# Side-chain requirements for an antibody Fv against a putative pterin-4-alpha-carbinolamine dehydratase

The site on this bacterial protein, a putative pterin-4-alpha-carbinolamine dehydratase, posed a problem of mixed chemistry. Its loops and helices placed charged groups, histidines and backbone amides beside hydrophobic side chains, so a binder had to cover nonpolar surface without depriving polar groups of partners. All structures and binding effects described here were predicted by computation, and none was measured.

Target sequence: MSSLSSENCVEMTSGAKLCPTDEAKSYKGEIPDWHIIFDGMEKLERTFEFDSFAKALEFTNKIGDEAENQGHHPKLITEWGKTTVTWWTHFLGGLHKNDFIMAARTDSLAEKKSC

Starting Fv: VH: EVQLVESGGGLVQPGGSLRLSCAASGFTSNFDAMNWVRQAPGKGLEWVGEIVLYQGRVTTHYAESVKGRFTISRDDSKNSLYLQMNSLKTEDTAVYYCARVDLVFDSSGFDVYKKIPWGQGTTVTVSS VL: DIVMTQTPLSLSVTPGQPASISCKSSQSELDSNGINYLNWVLQKPGQSPQRLIYEASNRDSGVPDRFSGSGSGTDFTLKISRVEAEDVGVYYCMQDDEFWTFGQGTKLEIK

Backbone model:
């Protein structure tokens, strides 16, 4: 359904800009389980739950591989039974379209069943 | 505070090569955008190109007048920016400045202020 | 290609009098968040350039309040309410939407 999860992150230039408010609202509708939090700047955050630490860590590693592939990296906190994922663009002081793309890609990774 | 010092300017013949350096005095963040700007004698400022580091990825962009002849690179271990100039023309005679886009957080994260420090410049003369 | 056109290209001002410099961009510098990517840069004699104004109207740190920027979209103005001797130099408008483009410069001199 979401087109965001199929998009690649865009290359960063010195002219990169914060996501416009109207566009951010539209993108947020594609990732309804994510929260926009304020921690010095706006960030996208979601906690994913699992039956074990091993499964939470496996998910963390999947996100890590995706972040390396896309060239945009999150904050990851892995605890027993949960992984919290936070996306933002620090040099812009908030949210860029890439943050919404990666949140949607993170959701897709969580929906994939592992053995 | 970031300070920038250009070096490597000099006299070179048309068709020659020269490498300029820009030494930064401060630590480079995981985002950094550096620009080269030149000023021909008695003329205005002209953008030459940029190099952007973002989370381990480096990208470059160039003005059309130098594309294919000039290459911007960086060596983070030496806190240095380079401008490799090949196939030099008399039109490339100028003072060359480096300029950095620096992020400064002056409040509790509500304001991201961009500082633009400039170096002092280094002179390149291309003549027979 | 973006073209930044400044007028006048030269300006001679009696100390204490106002000065005004116009800059026109061949394309809008206004983004959908209401931010204009227009800067004013001063190069004093024998010095490196330094930014005075960013986002069309915001003064950089340490810039006297006699400098003010205004305008939006394609038309921008730098005003100096009372010109002083240290204000001599060349003033450039510069857009930085994606990459940098400078105007031709306006040389300010004291009569």
């Amino acid at each position: 359904m979401s087109s965001l999860s199929s998009e690649n992150c865009v290359e960063m230039t010195s002219g990169a800009k914060l996501c416009p408010t109207d566009e951010a609202k539209s993108y947020k509708g594609e990732i309804p389980d994510w929260h926009i939090i304020f921690d010095g700047m706006e960030k996208l955050e979601r906690t994913f739950e699992f039956d074990s630490f091993a499964k939470a860590l496996e998910f963390t590693n999947k996100i890590g591989d995706e972040a390396e592939n896309q060239g945009h990296h999150p904050k990851l906190i892995t605890e027993w039974g949960k992984t919290t994922v936070t996306w933002w663009t620090h040099f812009l002081g908030g949210l860029h379209k890439n943050d919404f793309i990666m949140a949607a890609r993170t959701d897709s990774l969580a929906e994939k069943k592992s053995c | 505070e970031v300070q920038l010092v250009e070096s490597g300017g000099g006299l070179v013949q048309p068709g020659g090569s020269l490498r300029l350096s820009c030494a930064a005095s401060g630590f480079t963040s995981n985002f950094d955008a550096m620009n080269w700007v030149r000023q021909a004698p008695g003329k205005g400022l002209e953008w030459v190109g940029e190099i952007v580091l973002y989370q381990g990825r480096v990208t470059t962009h160039y003005a059309e007048s130098v594309k294919g002849r000039f290459t911007i690179s960086r060596d983070d271990s030496k806190n240095s920016l380079y401008l490799q100039m090949n196939s030099l023309k008399t039109e490339d005679t100028a003072v060359y400045y480096c300029a950095r886009v620096d992020l400064v957080f002056d409040s509790s994260g509500f304001d991201v202020y961009k500082k633009i420090p400039w170096g002092q410049g280094t002179t390149v003369t291309v003549s027979s | 290609d973006i073209v930044m056109t400044q007028t006048p290209l030269s300006l001679s001002v009696t100390p204490g009098q106002p000065a005004s410099i116009s800059c026109k961009s061949s394309q809008s510098e206004l983004d959908s968040n209401g931010i204009n990517y227009l800067n004013w840069v001063l190069q004093k004699p024998g010095q490196s350039p330094q930014r005075l104004i960013y986002e069309a109207s915001n003064r950089d740190s340490g810039v006297p309040d006699r400098f003010s920027g205004s305008g939006s979209g394609t038309d921008f103005t730098l005003k100096i309410s009372r010109v002083e001797a240290e204000d001599v130099g060349v003033y450039y408008c510069m857009q930085d939407d994606e990459f940098w483009t400078f105007g031709q410069g306006t040389k300010l001199e004291i009569k």

The prefixes H: and L: mark the antibody's heavy and light chains, each numbered sequentially, and unprefixed residues belong to the target. Each round tested one mutation against the parent, the best design up to that point. Only improvements were carried forward.

## Round 1: H:T59K

H:Thr59, in CDR-H2, lay against Glu11. The H:T59K variant was predicted to bind more weakly than the parent. Lysine kept the contact and added a salt bridge to Glu11, so the contacts alone did not explain the loss. Desolvating and ordering the long side chain may have cost more than the ion pair returned.

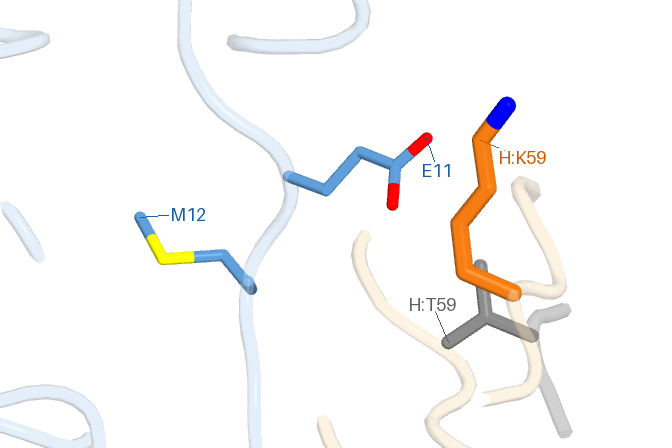
H:T59K beside Glu11 and Met12, with the old side chain in gray, the new one in orange and target residues in blue. Throughout, dashed lines are the polar contacts of just the one model drawn; the text goes by what most predictions agree on, which may be fewer bonds.

## Round 2: H:Q55L

H:Gln55, in CDR-H2, rested on His73 and hydrogen-bonded to both its backbone and its side chain. With leucine there, predicted affinity fell far below the parent's. The variant could not be placed reliably on the target. Leucine's side chain cannot form either hydrogen bond, which probably accounted for the drop.

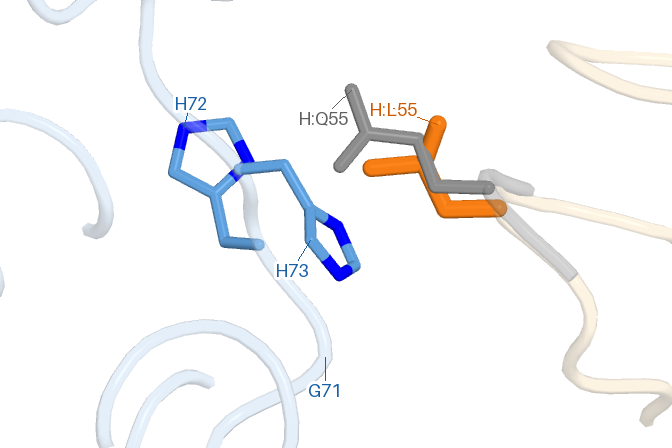
H:Q55L with Gly71, His72 and His73.

## Round 3: H:Y54R

H:Tyr54, in CDR-H2, contacted Met12, His72 and Phe91 and formed a hydrogen bond with His72. Arginine was expected to render the binder far less potent. No dependable model of the complex emerged. A flexible cation was presumably a poor substitute for a ring that combined broad packing with a polar tip.

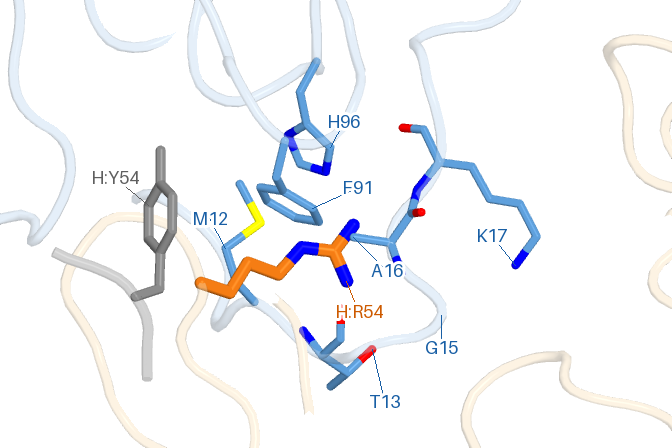
H:Y54R, overlaid on the parent's pose, with nearby residues including Met12, Thr13 and Phe91.

## Round 4: L:D97E

L:Asp97, in CDR-L3, held Lys17 through a backbone hydrogen bond and a salt bridge. The glutamate variant showed computed binding on par with the parent and was not retained. The backbone bond survived, while packing against Lys17 replaced the salt bridge, suggesting that this ion pair was dispensable or its loss was offset.

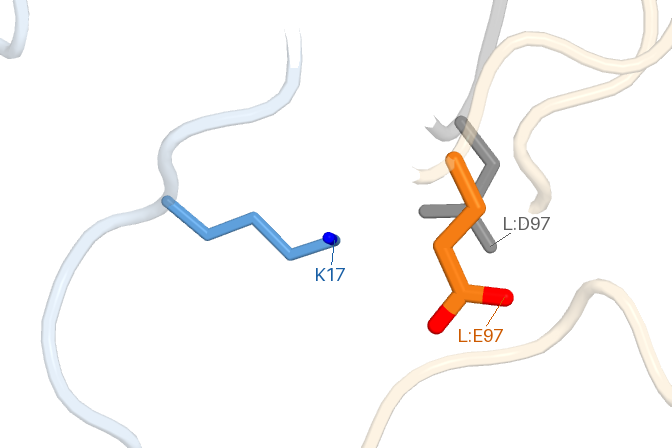
L:D97E beside Lys17.

## Round 5: H:F31N

H:Phe31, in CDR-H1, sat against Phe91. Mutation to asparagine sharply lowered modelled affinity and left the binding orientation uncertain. A small polar amide probably could not replace the hydrophobic contact between two aromatic rings.

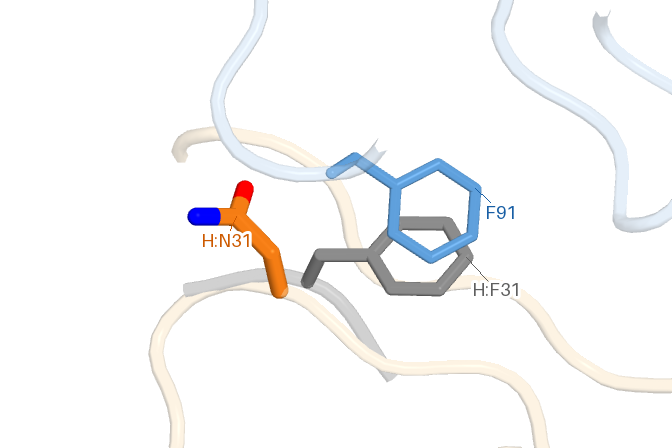
H:F31N beside Phe91.

## Round 6: H:E50T

H:Glu50, in CDR-H2, formed a hydrogen bond with Ser14. Threonine was predicted to make the binder much less potent. It made no stable target contact, probably because it was too short to reach the serine. Elsewhere, H:Thr59 gained a hydrogen bond to Glu11, but L:Asp97 lost its backbone bond to Lys17.

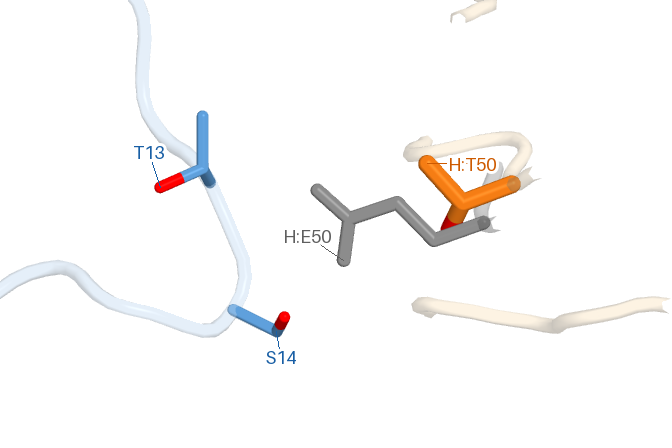
H:E50T with Thr13 and Ser14.

## Round 7: H:V58T

H:Val58, in CDR-H2, had no persistent contact with the target. The threonine variant was expected to bind about as well as the parent, which stayed in place. Threonine likewise stayed clear of the target, consistent with tolerance for a similarly shaped residue outside the interface.

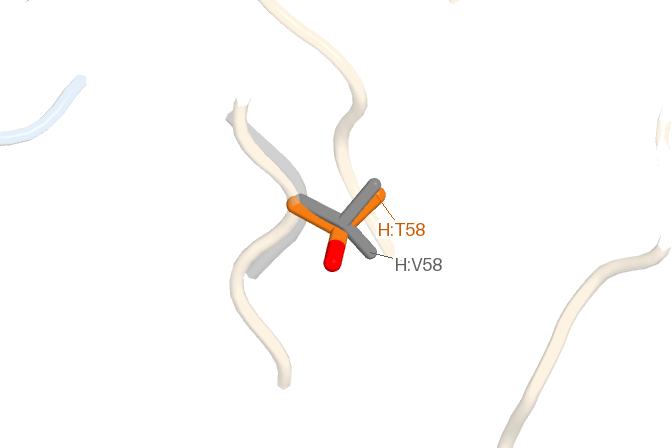
H:V58T, with no target residue near enough to be drawn.

## Round 8: H:N30D

H:Asn30, in CDR-H1, also lacked a stable target contact. Changing it to aspartate raised predicted affinity, and this variant became the parent. H:Asp30 only grazed His90 and Phe91, while H:Tyr54 lost its packing against His72. Attraction between the carboxylate and His90 was possible, but these slight contacts did not clearly explain the gain.

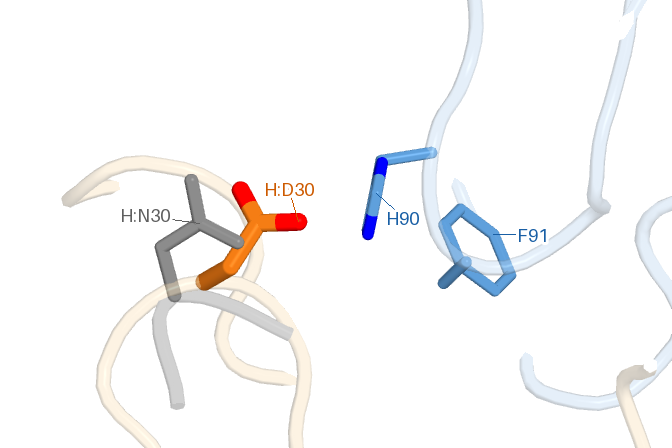
H:N30D with His90 and Phe91.

## Round 9: H:R57G

H:Arg57, in CDR-H2, hydrogen-bonded to the backbone of Glu68 and Asn69 and lay over Gly71. Glycine was computed to leave the binder far less potent, and no trustworthy pose was obtained. Removing the guanidinium group probably released an anchor on the carbonyls at the end of a helix, and glycine may also have loosened the binder's loop.

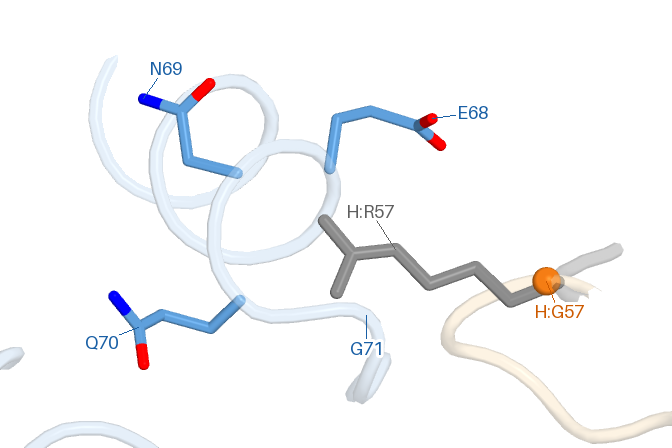
H:R57G, overlaid on the parent's pose, with Glu68, Asn69, Gln70 and Gly71.

## Round 10: L:D31E

L:Asp31, in CDR-L1, made only marginal contact with Lys17. The glutamate variant was predicted to bind more strongly and became the new parent. L:Glu31 packed against Lys17, plausibly because the extra methylene extended its reach. Contacts gained by H:Phe31 with Thr13 and by H:Phe105 with Met41 may have contributed.

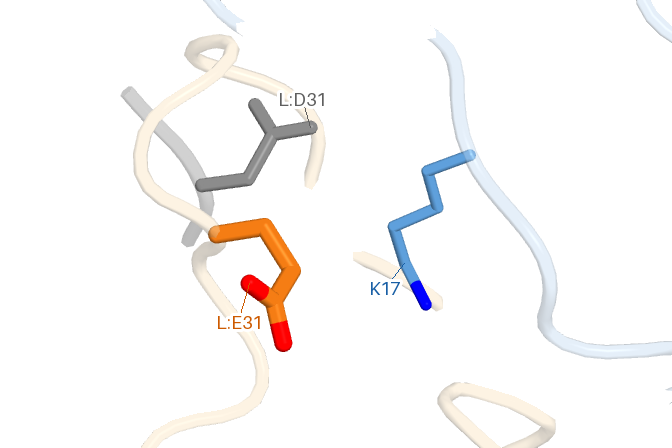
L:D31E beside Lys17.

## Round 11: H:Q55E

H:Gln55 still made its packing contact and hydrogen bonds with His73. Glutamate left modelled affinity about unchanged, so glutamine was kept. The carboxylate side chain preserved all these interactions. Taken with the leucine result, this suggested that accepting hydrogen bonds mattered more here than charge.

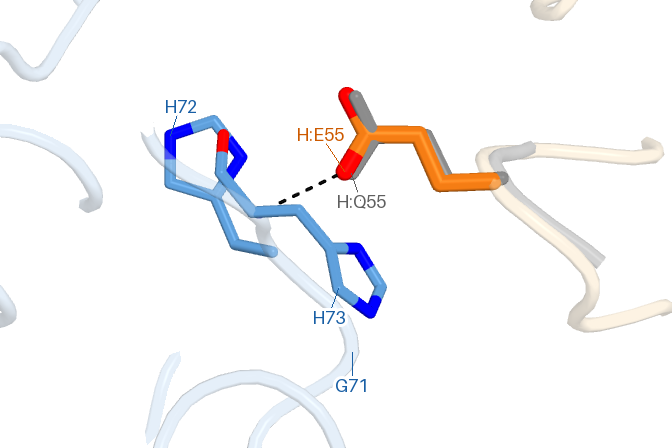
H:Q55E with Gly71, His72 and His73.

## Round 12: H:L103F

H:Leu103, in CDR-H3, leaned on Phe91. Phenylalanine was predicted to render the binder more potent and was carried forward. Its ring reached Ser14 and Leu92 as well as Phe91, probably filling the space between loop and helix more completely. H:Glu50 gained a hydrogen bond to the Ser14 backbone and H:Tyr54 regained its packing with His72, although H:Arg57 lost contact with Gly71.

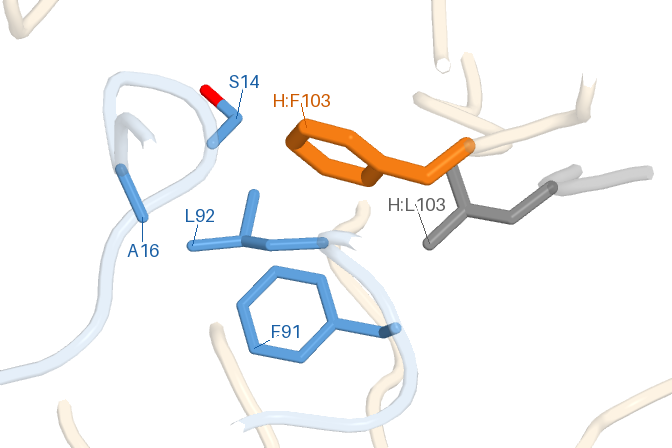
H:L103F with Ser14, Ala16, Phe91 and Leu92.

## Round 13: H:F103K

H:Phe103 now spanned Ser14, Phe91 and Leu92. The lysine variant was expected to bind more weakly than the parent. Lysine found no lasting partner, suggesting that this largely nonpolar patch disfavored a charge. H:Arg57 recovered its Gly71 contact, but H:Phe31 left Thr13, H:Val101 left Ser14, and H:Glu50 lost its bond to the Ser14 backbone.

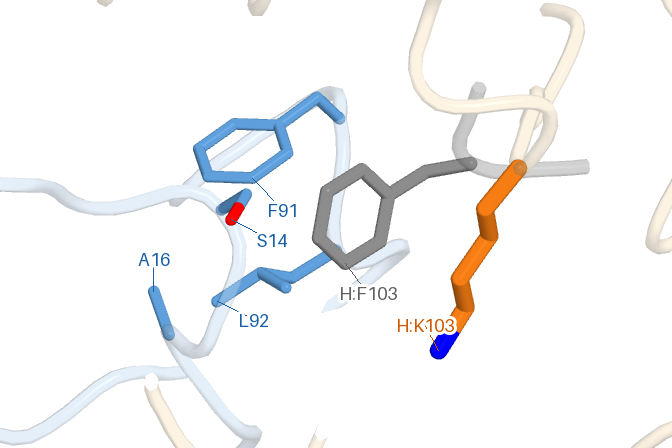
H:F103K with Ser14, Ala16, Phe91 and Leu92.

## Round 14: L:W100S

L:Trp100, in CDR-L3, just brushed Ser14. Replacing it with serine lowered computed affinity. Serine made no sustained target contact, and H:Tyr54 lost its packing with His72 while H:Arg57 regained Gly71. Given its slight direct contact, the indole may have served mainly to support neighboring binder loops.

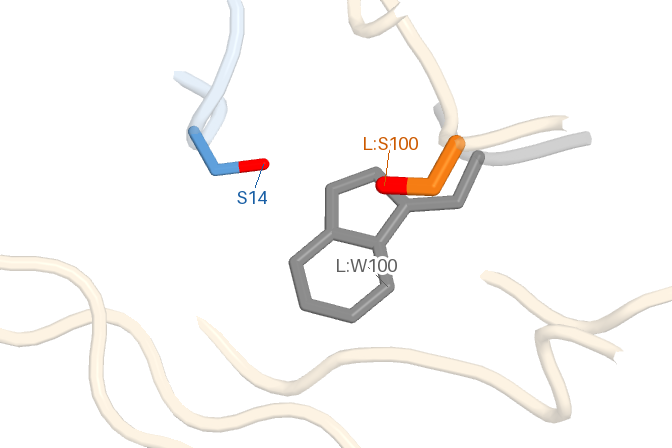
L:W100S beside Ser14.

## Round 15: H:A33K

H:Ala33, in CDR-H1, fitted against Ser14. Lysine was predicted to make the binder far less potent. It did not engage the target, and the H:Phe31 contact with Thr13 disappeared, as did hydrogen bonds from H:Glu50 to the Ser14 backbone and from H:His61 to Glu11. H:Arg57 and H:Phe105 picked up contacts with Gly71 and His90, respectively. A long, charged side chain in a space suited to a methyl group probably displaced the target loop.

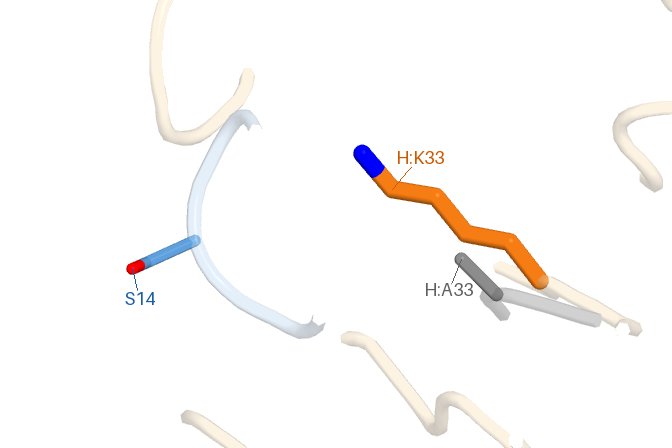
H:A33K beside Ser14.

## Round 16: H:V112L

H:Val112, in CDR-H3, contacted Leu92. The leucine variant showed predicted binding comparable to the parent's and was not adopted. Leucine made the same contact, so either aliphatic side chain appeared sufficient.

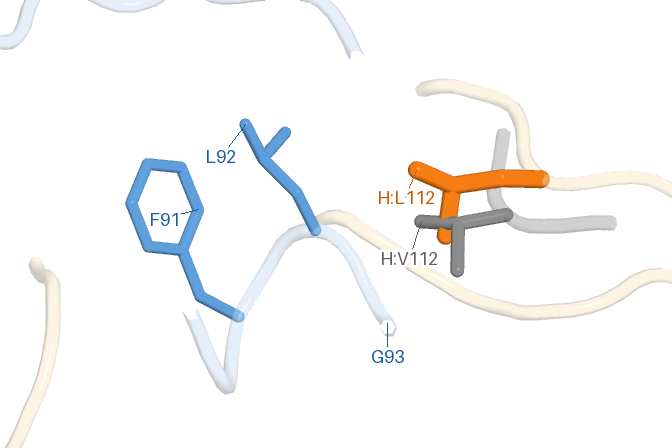
H:V112L with Phe91, Leu92 and Gly93.

## Final design: H:N30D + L:D31E + H:L103F

The best design of the series was the round 12 variant, which carried H:N30D + L:D31E + H:L103F. It was predicted to bind far better than the starting Fv, and its interface was modelled with confidence.

Final Fv: VH: EVQLVESGGGLVQPGGSLRLSCAASGFTSDFDAMNWVRQAPGKGLEWVGEIVLYQGRVTTHYAESVKGRFTISRDDSKNSLYLQMNSLKTEDTAVYYCARVDFVFDSSGFDVYKKIPWGQGTTVTVSS VL: DIVMTQTPLSLSVTPGQPASISCKSSQSELESNGINYLNWVLQKPGQSPQRLIYEASNRDSGVPDRFSGSGSGTDFTLKISRVEAEDVGVYYCMQDDEFWTFGQGTKLEIK

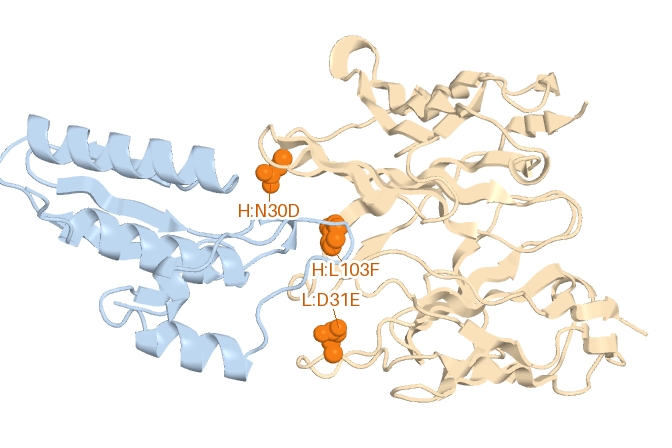
The final complex, with the target in pale blue, the binder in pale orange and side chains that differ from the start as orange spheres.

## What the predictions favored

Around Phe91, the predictions favored aromatic rings: H:Phe31, H:Tyr54 and H:Phe103. The polar parts of the site called for hydrogen-bonding side chains with enough reach, namely H:Glu50 for Ser14, glutamine or glutamate at H:55 for His73, and H:Arg57 for the backbone of Glu68 and Asn69. Aspartate was preferred to asparagine at H:30 and glutamate to aspartate at L:31, whereas either acid served at L:97. Near Ser14, the models favored keeping both the small H:Ala33 and the bulky L:Trp100.

Conservative mutations at H:58 and H:112 made little predicted difference. The changes to avoid were replacing these aromatic rings with polar or charged groups, removing the hydrogen-bonding anchors, and introducing lysine at H:33, H:59 or H:103, even where it could form a salt bridge.